# Side-chain replacements in a minibinder against an IclR family regulator

The target is a DNA-binding transcriptional regulator of the IclR family, from Actinomycetes. The site consists mainly of strands and their neighbouring loops.

Target sequence: MTGSNSAGPIRSVVNALRVIEALAAHKAIGVSELARRLEMPKTSTQRSLETLAHAGWVTSAGGDQARWSLTNRALIIGLSTASAGNLTELAVREMNAVRDVVGETMHLLMLDGLEHVVVARVDGTNPIRTFLELGTRPMFHSTSSGRSLLSVMDEADVSEVLDTEAREEDFDRVEVFEEIRLTRERGYALNHAEWRTNIAAVGVPVITQQGSPLAAISISMPLTSFIEHDHEKVGRLLIDASARITEALIG

Starting minibinder, 67 residues: SLDDLSKEEIYDLFKKYYGDPMDPLKREADAVTVELVDDDDDDDDGESYKLRFTFSIGPWIIQADLV

Structure prediction before any mutation:
């Protein structure tokens, strides 16, 4: 008979976190709908909501048909990560500067566990524009932003990301590791075919001084435009921009 | 009428002015639209328009304006 310390995640804690995340996605929602979306028993969902309310994370309105929503507690906690908000301001400044030179759209993607998410975009000035919507969570293995982040992530996390993505689509894992190696060698990621298209992109990670990954910045363009660029010059611009972001975060 | 154009006709119109800078657009796009939009860069005249092509391919959006 094993002791209580041999178990995986605490299920009630996982459930509460899942509730928080669902409320972020679905503003105000009733317990029955929430339970259905989360595939959780209604009783467990209700207990999670009540616990979160007691802790000040959520609130309800509407009596019998109570609709639940997040309080400002999540915002206030997010403000204590001022480096993340500061990161976005610094990155957008550098992205504007690169866009002004190259003419193509830039994205900022923040690392969020084993995903990365578009949080900012600076539109290109060229007649044909290629972009991702804010909030998009693209695959790591098939994007320059993702490959740049994989190049600075721990090997265990890289394996976990690629295992997860392999469940959703087929890809050549040996090719991805070779691209990671090349990215480490030259300092920037290249991709000539972002997601089954002829959209080319260059990406670099944004890291702490200790080397921890935070985000990626990338520039995307039609492949025909990319052929006309010196990708080493573009890569250098992004490397220098990323370094300035890292320095400013410390100051 | 732009509303009456088929996916193929939209591709042909785009190709006429931009060539085929993204070889897979014709075959790979999930959605294709063209619309007439106001050109905000105009003088005080307010009379100029542009054609806006929008292609969606997976998570990517490709957009081009023709003045």
């Amino acid at each position: 008979m094993t002791g209580s310390n041999s178990a995986g995640p605490i299920r009630s804690v996982v459930n509460a976190l899942r509730v928080i995340e669902a409320l972020a996605a679905h503003k105000a929602i009733g317990v029955s709908e929430l339970a259905r979306r989360l595939e959780m028993p209604k009783t467990s969902t209700q207990r999670s909501l009540e616990t979160l309310a007691h802790a000040g994370w959520v609130t309800s309105a509407g009596g019998d048909q109570a609709r639940w929503s997040l309080t400002n507690r999540a915002l206030i906690i997010g403000l204590s990560t001022a480096s993340a908000g500061n990161l976005t301001e610094l990155a957008v400044r550098e992205m504007n500067a690169v866009r002004d030179v190259v003419g193509e759209t830039m994205h900022l993607l923040m690392l969020d566990g084993l995903e990365h998410v578009v949080v900012a975009r600076v539109d290109g000035t060229n007649p044909i524009r290629t972009f991702l919507e804010l909030g998009t969570r693209p695959m790591f293995h098939s994007t320059s932003s993702g490959r740049s982040l994989l190049s600075v992530m721990d090997e265990a996390d890289v394996s976990e990301v690629l295992d997860t993505e392999a469940r959703e689509e087929d890809f050549d894992r040996v090719e991805v590791f070779e691209e990671i190696r090349l990215t480490r060698e030259r300092g920037y990621a290249l991709n000539h075919a972002e997601w089954r298209t002829n959209i080319a992109a260059v990406g670099v990670p944004v890291i702490t001084q200790q080397g921890s990954p935070l985000a990626a910045i990338s520039i995307s363009m039609p492949l025909t435009s990319f052929i006309e660029h010196d990708h080493e010059k573009v890569g250098r611009l992004l490397i220098d921009a990323s370094a300035r972001i890292t320095e400013a975060l410390i100051g | 009428s732009l509303d009456d154009l088929s996916k193929e006709e939209i591709y042909d119109l785009f190709k006429k002015y931009y060539g085929d800078p993204m070889d897979p657009l014709k075959r790979e796009a999930d959605a294709v639209t063209v619309e007439l939009v106001d050109d905000d860069d105009d003088d005080d005249d307010g009379e100029s328009y542009k054609l806006r092509f929008t292609f969606s391919i997976g998570p990517w959006i490709i957009q081009a304006d023709l003045v």

Every residue numbered above 100 belongs to the target, and all others named here belong to the binder. The site includes target segments P127 to E133 and R196 to I199, along with S220, P222 and T224. Initially, the binder's third strand pairs with the backbone of R129 and F131, while its helices touch I128, N198 and P222.

All structures are predictions, and each outcome comes from scoring their interfaces rather than from measurement.

## Step 1: P21Q + D23I

Predicted affinity is higher than for the starting design. In the binder's second helix, D23 has no consistent partner, whereas I23 makes a backbone hydrogen bond to N198. Q21 only grazes T224, much as the proline does. The new bond may help, but neither replacement is tested alone. Both enter the parent sequence, the running best on which the next step builds.

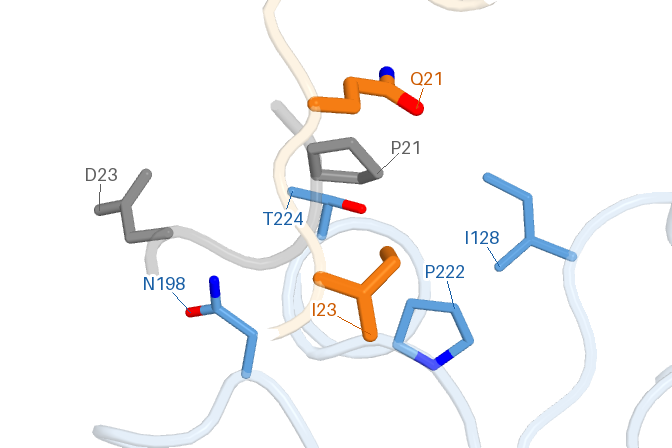
P21Q + D23I near target I128, N198, P222 and T224, with old side chains in gray, new ones in orange and target residues in blue. Dashes in these pictures mark polar contacts in a single prediction; the text counts only contacts that most of the models share.

## Step 2: F53M + Q63E

This pair scores above the parent sequence and is carried forward. E63 keeps the glutamine's backbone pairing with R129 and its contact with F131, and adds a salt bridge to R129. Position 53 has no lasting target contact either way, so the charge pair is the likelier explanation. Elsewhere, Q21 gains a hydrogen bond to T224 and E28 reaches R196.

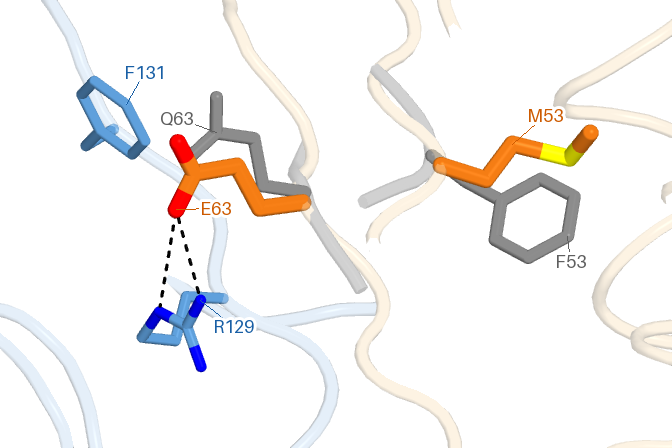
Q63E + F53M, shown with target R129 and F131.

## Step 3: Y18F + P24D + E28D + T33I

The modelled interaction gets much weaker, and the set is dropped. In the parent sequence, Y18 rests against P127 and I128, P24 against N198, and E28 against R196. The variant cannot be placed reliably on the target, so contacts cannot show whether the missing hydroxyl, the shorter acid or something else is responsible.

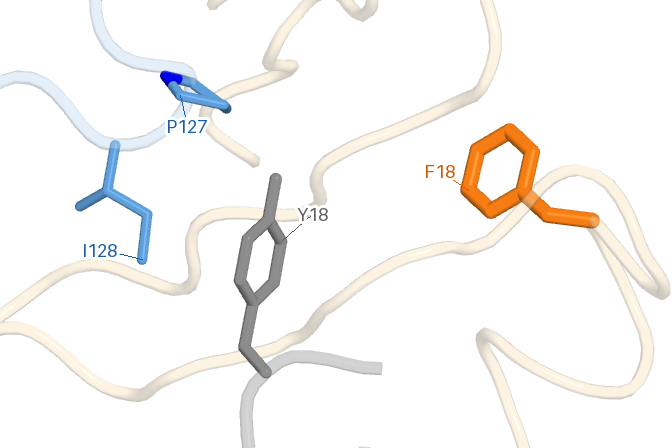
Y18F beside target P127 and I128, with the variant overlaid on the parent pose.

## Step 4: Y18L + Q21Y + L25S + I61W

Predicted affinity is far lower, so the parent sequence stays. W61 preserves the pairing with F131 and even adds a hydrogen bond to E133. However, Y21 gives up the hydrogen bond to T224, L18 keeps I128 but loses P127, and S25 loses the leucine's light touch on T197 and N198. These losses along the helices plausibly outweigh any gain on the strand.

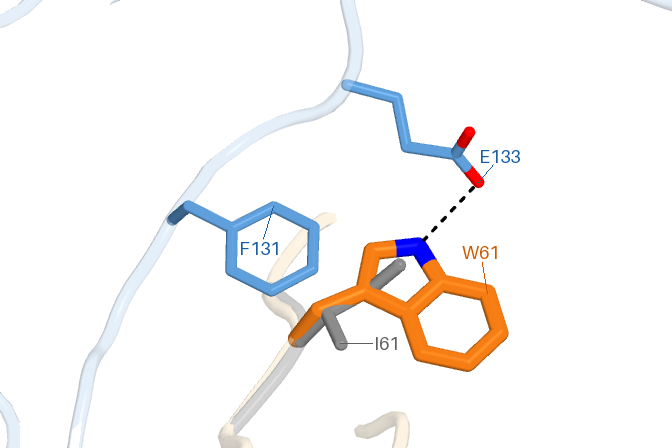
I61W next to target F131 and E133.

## Step 5: F14M + Q21L + R27D + E63Q

The variant scores far below the parent sequence and is discarded. Q63 still hydrogen bonds to R129, but a neutral amide cannot form the salt bridge. L21 lies against I128 and P222 and has no polar side chain to offer T224. Positions 14 and 27 do not engage the target, which points toward the lost polar interactions as the cause.

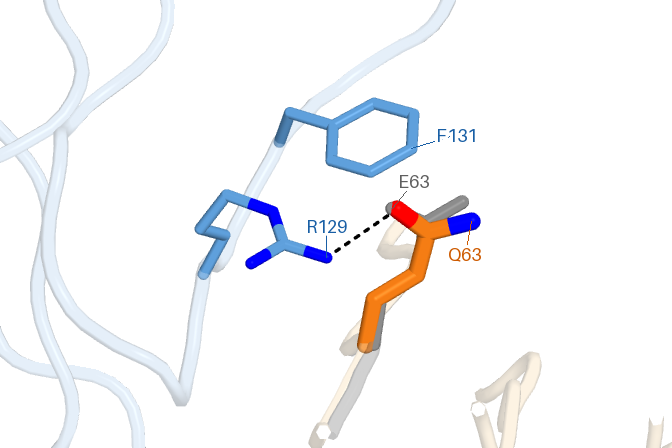
E63Q with target R129 and F131.

## Step 6: P24E + I62V

Predicted affinity is essentially unchanged, and the parent sequence is retained. V62 touches T130 and I199 just as isoleucine does, suggesting that a slightly smaller branched hydrophobe is enough here. E24 only brushes N198, while E28 picks up contact with T197.

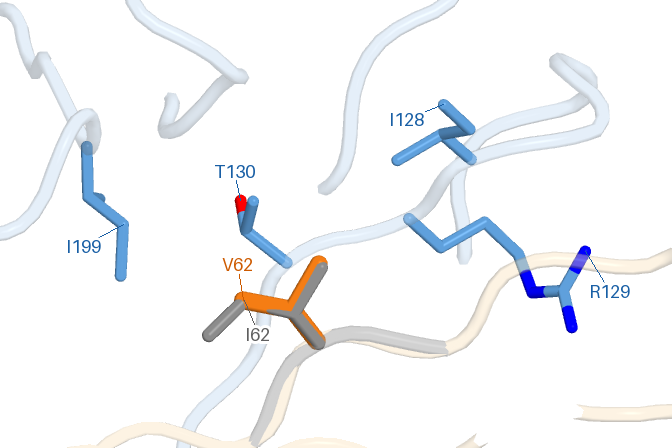
I62V among target I128, R129, T130 and I199.

## Step 7: I62K + E63D

With this pair the modelled interaction becomes much weaker, and neither replacement is kept. No dependable bound arrangement emerges. Judging from the parent's contacts, lysine would bring a charge into the largely nonpolar contact with T130 and I199, which is usually costly. Aspartate also shortens the acid facing R129.

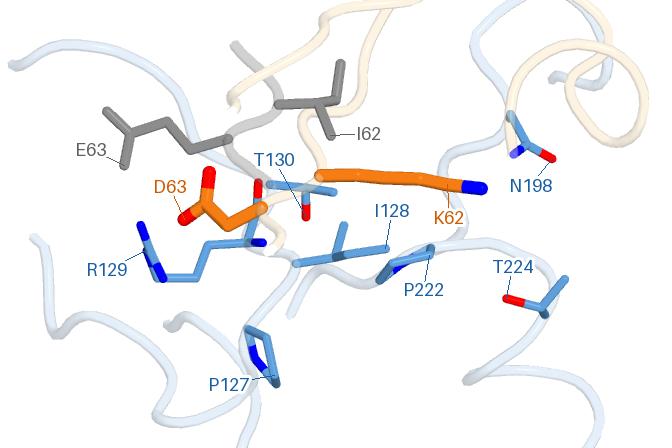
E63D + I62K superimposed on the parent pose, near target I128, R129, T130 and N198.

## Step 8: P59Y + E63Y

These tyrosines score below the parent sequence and are left out. Y59 extends beyond the proline's contact with L132 to reach T136, P138 and T143, and hydrogen bonds to the M139 backbone. Y63 lies against R129 and F131 but forfeits the salt bridge. The broader footprint apparently does not make up for the missing charge pair.

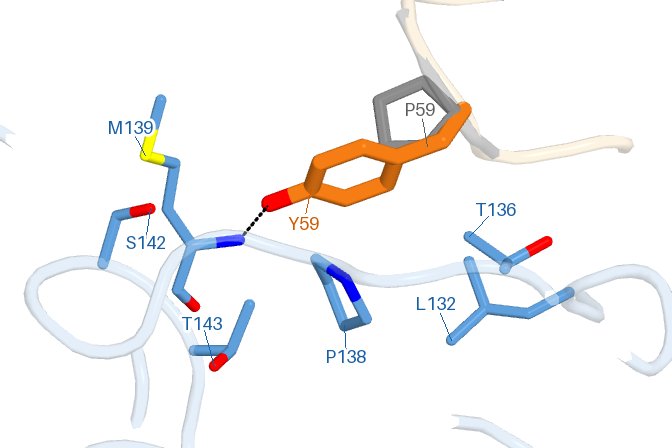
P59Y with target L132, T136, P138, M139 and T143.

## Step 9: E28I + R52S

Predicted affinity is much lower, and the parent sequence stands. Position 28 trades its contact with R196 for T197 and N198, and E63 loses touch with F131. S52 removes a positive charge close to R129, which ought to help electrostatically. The polar target loop may prefer glutamate, or R52 may support the binder's fold, but the contacts do not settle this.

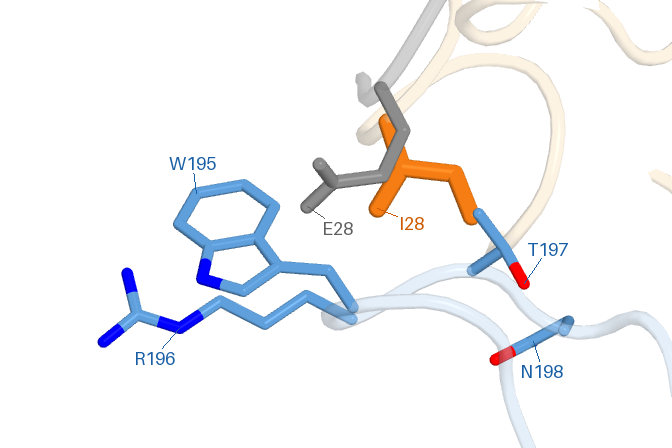
E28I beside target W195, R196, T197 and N198.

## Step 10: Y17R + P24D + V34P + I62V

The modelled interaction gets stronger, and all four replacements join the parent sequence. Where P24 simply rests on N198, D24 makes a backbone hydrogen bond to it. V62 keeps T130 and I199, and A64 gains contact with I128. Since I62V is part of the neutral pair in step 6, D24 is an appealing explanation, although R17 and P34 could act indirectly from outside the interface.

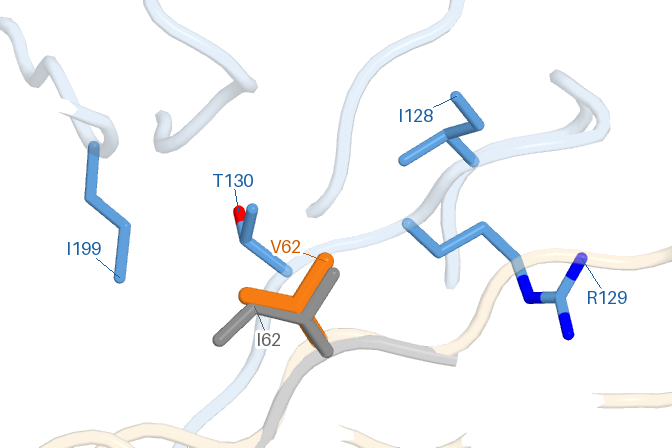
I62V facing target I128, R129, T130 and I199.

## Step 11: R52E + W60V + V62E + D65E

This set scores far below the new parent sequence and is rejected. Its placement is too uncertain to read contacts from. In the parent, W60 spans F131, L132, I199 and S220, a surface that valine could hardly cover. E62 would also put a charge beside I199, as lysine would in step 7. Either could be damaging, and the other replacements may contribute.

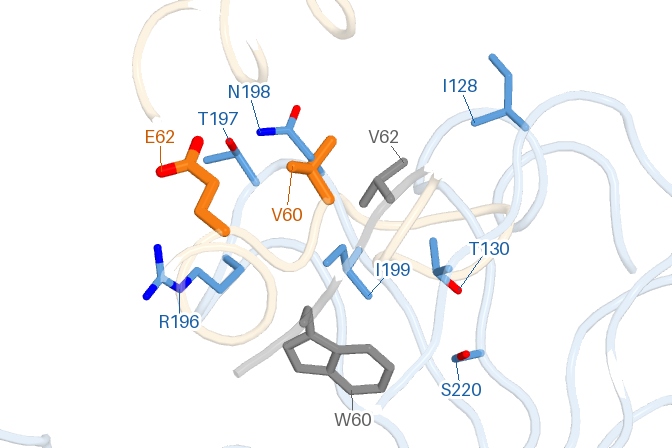
W60V + V62E laid over the parent pose, with target residues including T130, I199 and S220.

## Step 12: E63D + D65L

Predicted affinity is lower, so the pair is not adopted. Both positions keep their backbone hydrogen bonds, and D63 still forms a salt bridge with R129. L65 cannot, which suggests that R129 is best served by acids at both positions. The surviving D63 bridge also makes lysine the stronger suspect in step 7.

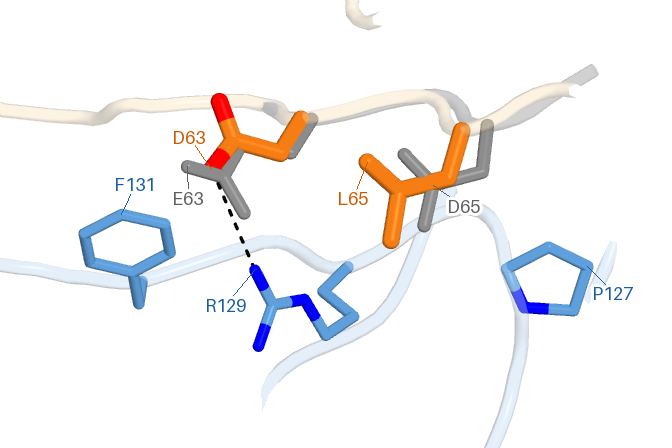
E63D + D65L along target P127, R129 and F131.

## Step 13: Y18R + D24E

A much weaker modelled interaction results, leaving the parent sequence in place. R18 still touches I128, but a charged side chain is probably a poorer partner for it than an aromatic ring. E24 loses the backbone hydrogen bond to N198 and hardly reaches that residue.

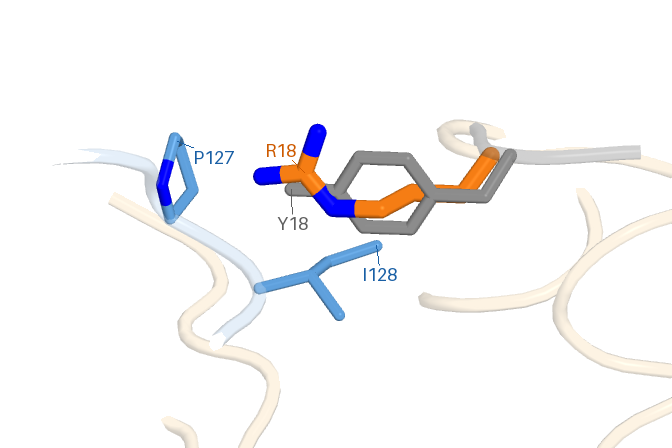
Y18R near target P127 and I128.

## Step 14: D24E + V62S

The pair scores below the parent sequence and is set aside. E24 again loses the bond to N198. S62 hydrogen bonds to T130 but gives up the nonpolar contact with I199. Further along the strand, A64 leaves I128 and D65 loses its backbone pairing with P127, so the strand may sit less snugly.

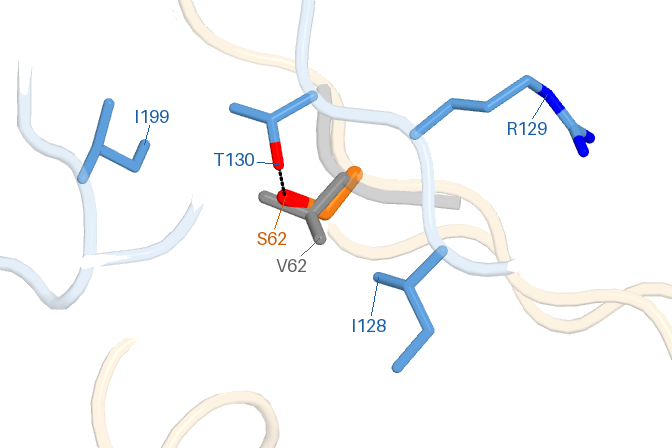
V62S with target I128, R129, T130 and I199.

## Step 15: Q21E + K26A + E28D + V67N

Predicted affinity is lower, and none of these is carried forward. E21 reproduces the glutamine's contacts, and position 26 has none to lose. The shorter D28 loses the hydrogen bond to T197 and the contact with N198, while N67 lets go of P127. Those losses offer a reasonable explanation, though their shares cannot be separated.

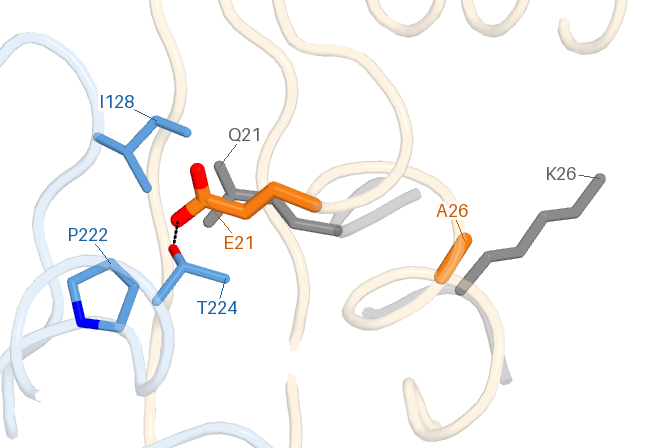
Q21E + K26A, shown with target I128, P222 and T224.

## The resulting design

The best design comes from step 10 and scores far above the start, with a confidently predicted interface. It carries Y17R + P21Q + D23I + P24D + V34P + F53M + I62V + Q63E.

Final sequence: SLDDLSKEEIYDLFKKRYGDQMIDLKREADAVTPELVDDDDDDDDGESYKLRMTFSIGPWIVEADLV

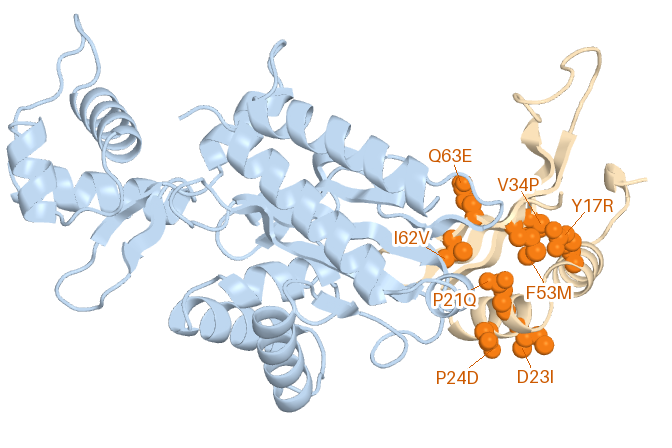
The whole final complex, with the target pale blue, the binder pale orange and side chains that differ from the start as orange spheres.

## What this target wants from a binder

The predictions favor a binder strand paired with the backbone of target P127, R129 and F131. On that strand they favor acids at 63 and 65 for R129, a large aromatic at 60 for the surface around L132 and I199, and valine or isoleucine at 62.

On the helices, the preferred arrangement has Y18 against I128, a hydrogen-bonding side chain at 21 for T224, aspartate at 24 beside N198, and glutamate at 28 to reach T197.

Variants score lower when they put charged or polar residues at 62, remove either acid facing R129, shrink W60, or replace Y18 or E28. All of these replacements come in groups, so each preference is an inference. Extra contacts elsewhere do not reliably raise predicted affinity when the central ones are lost.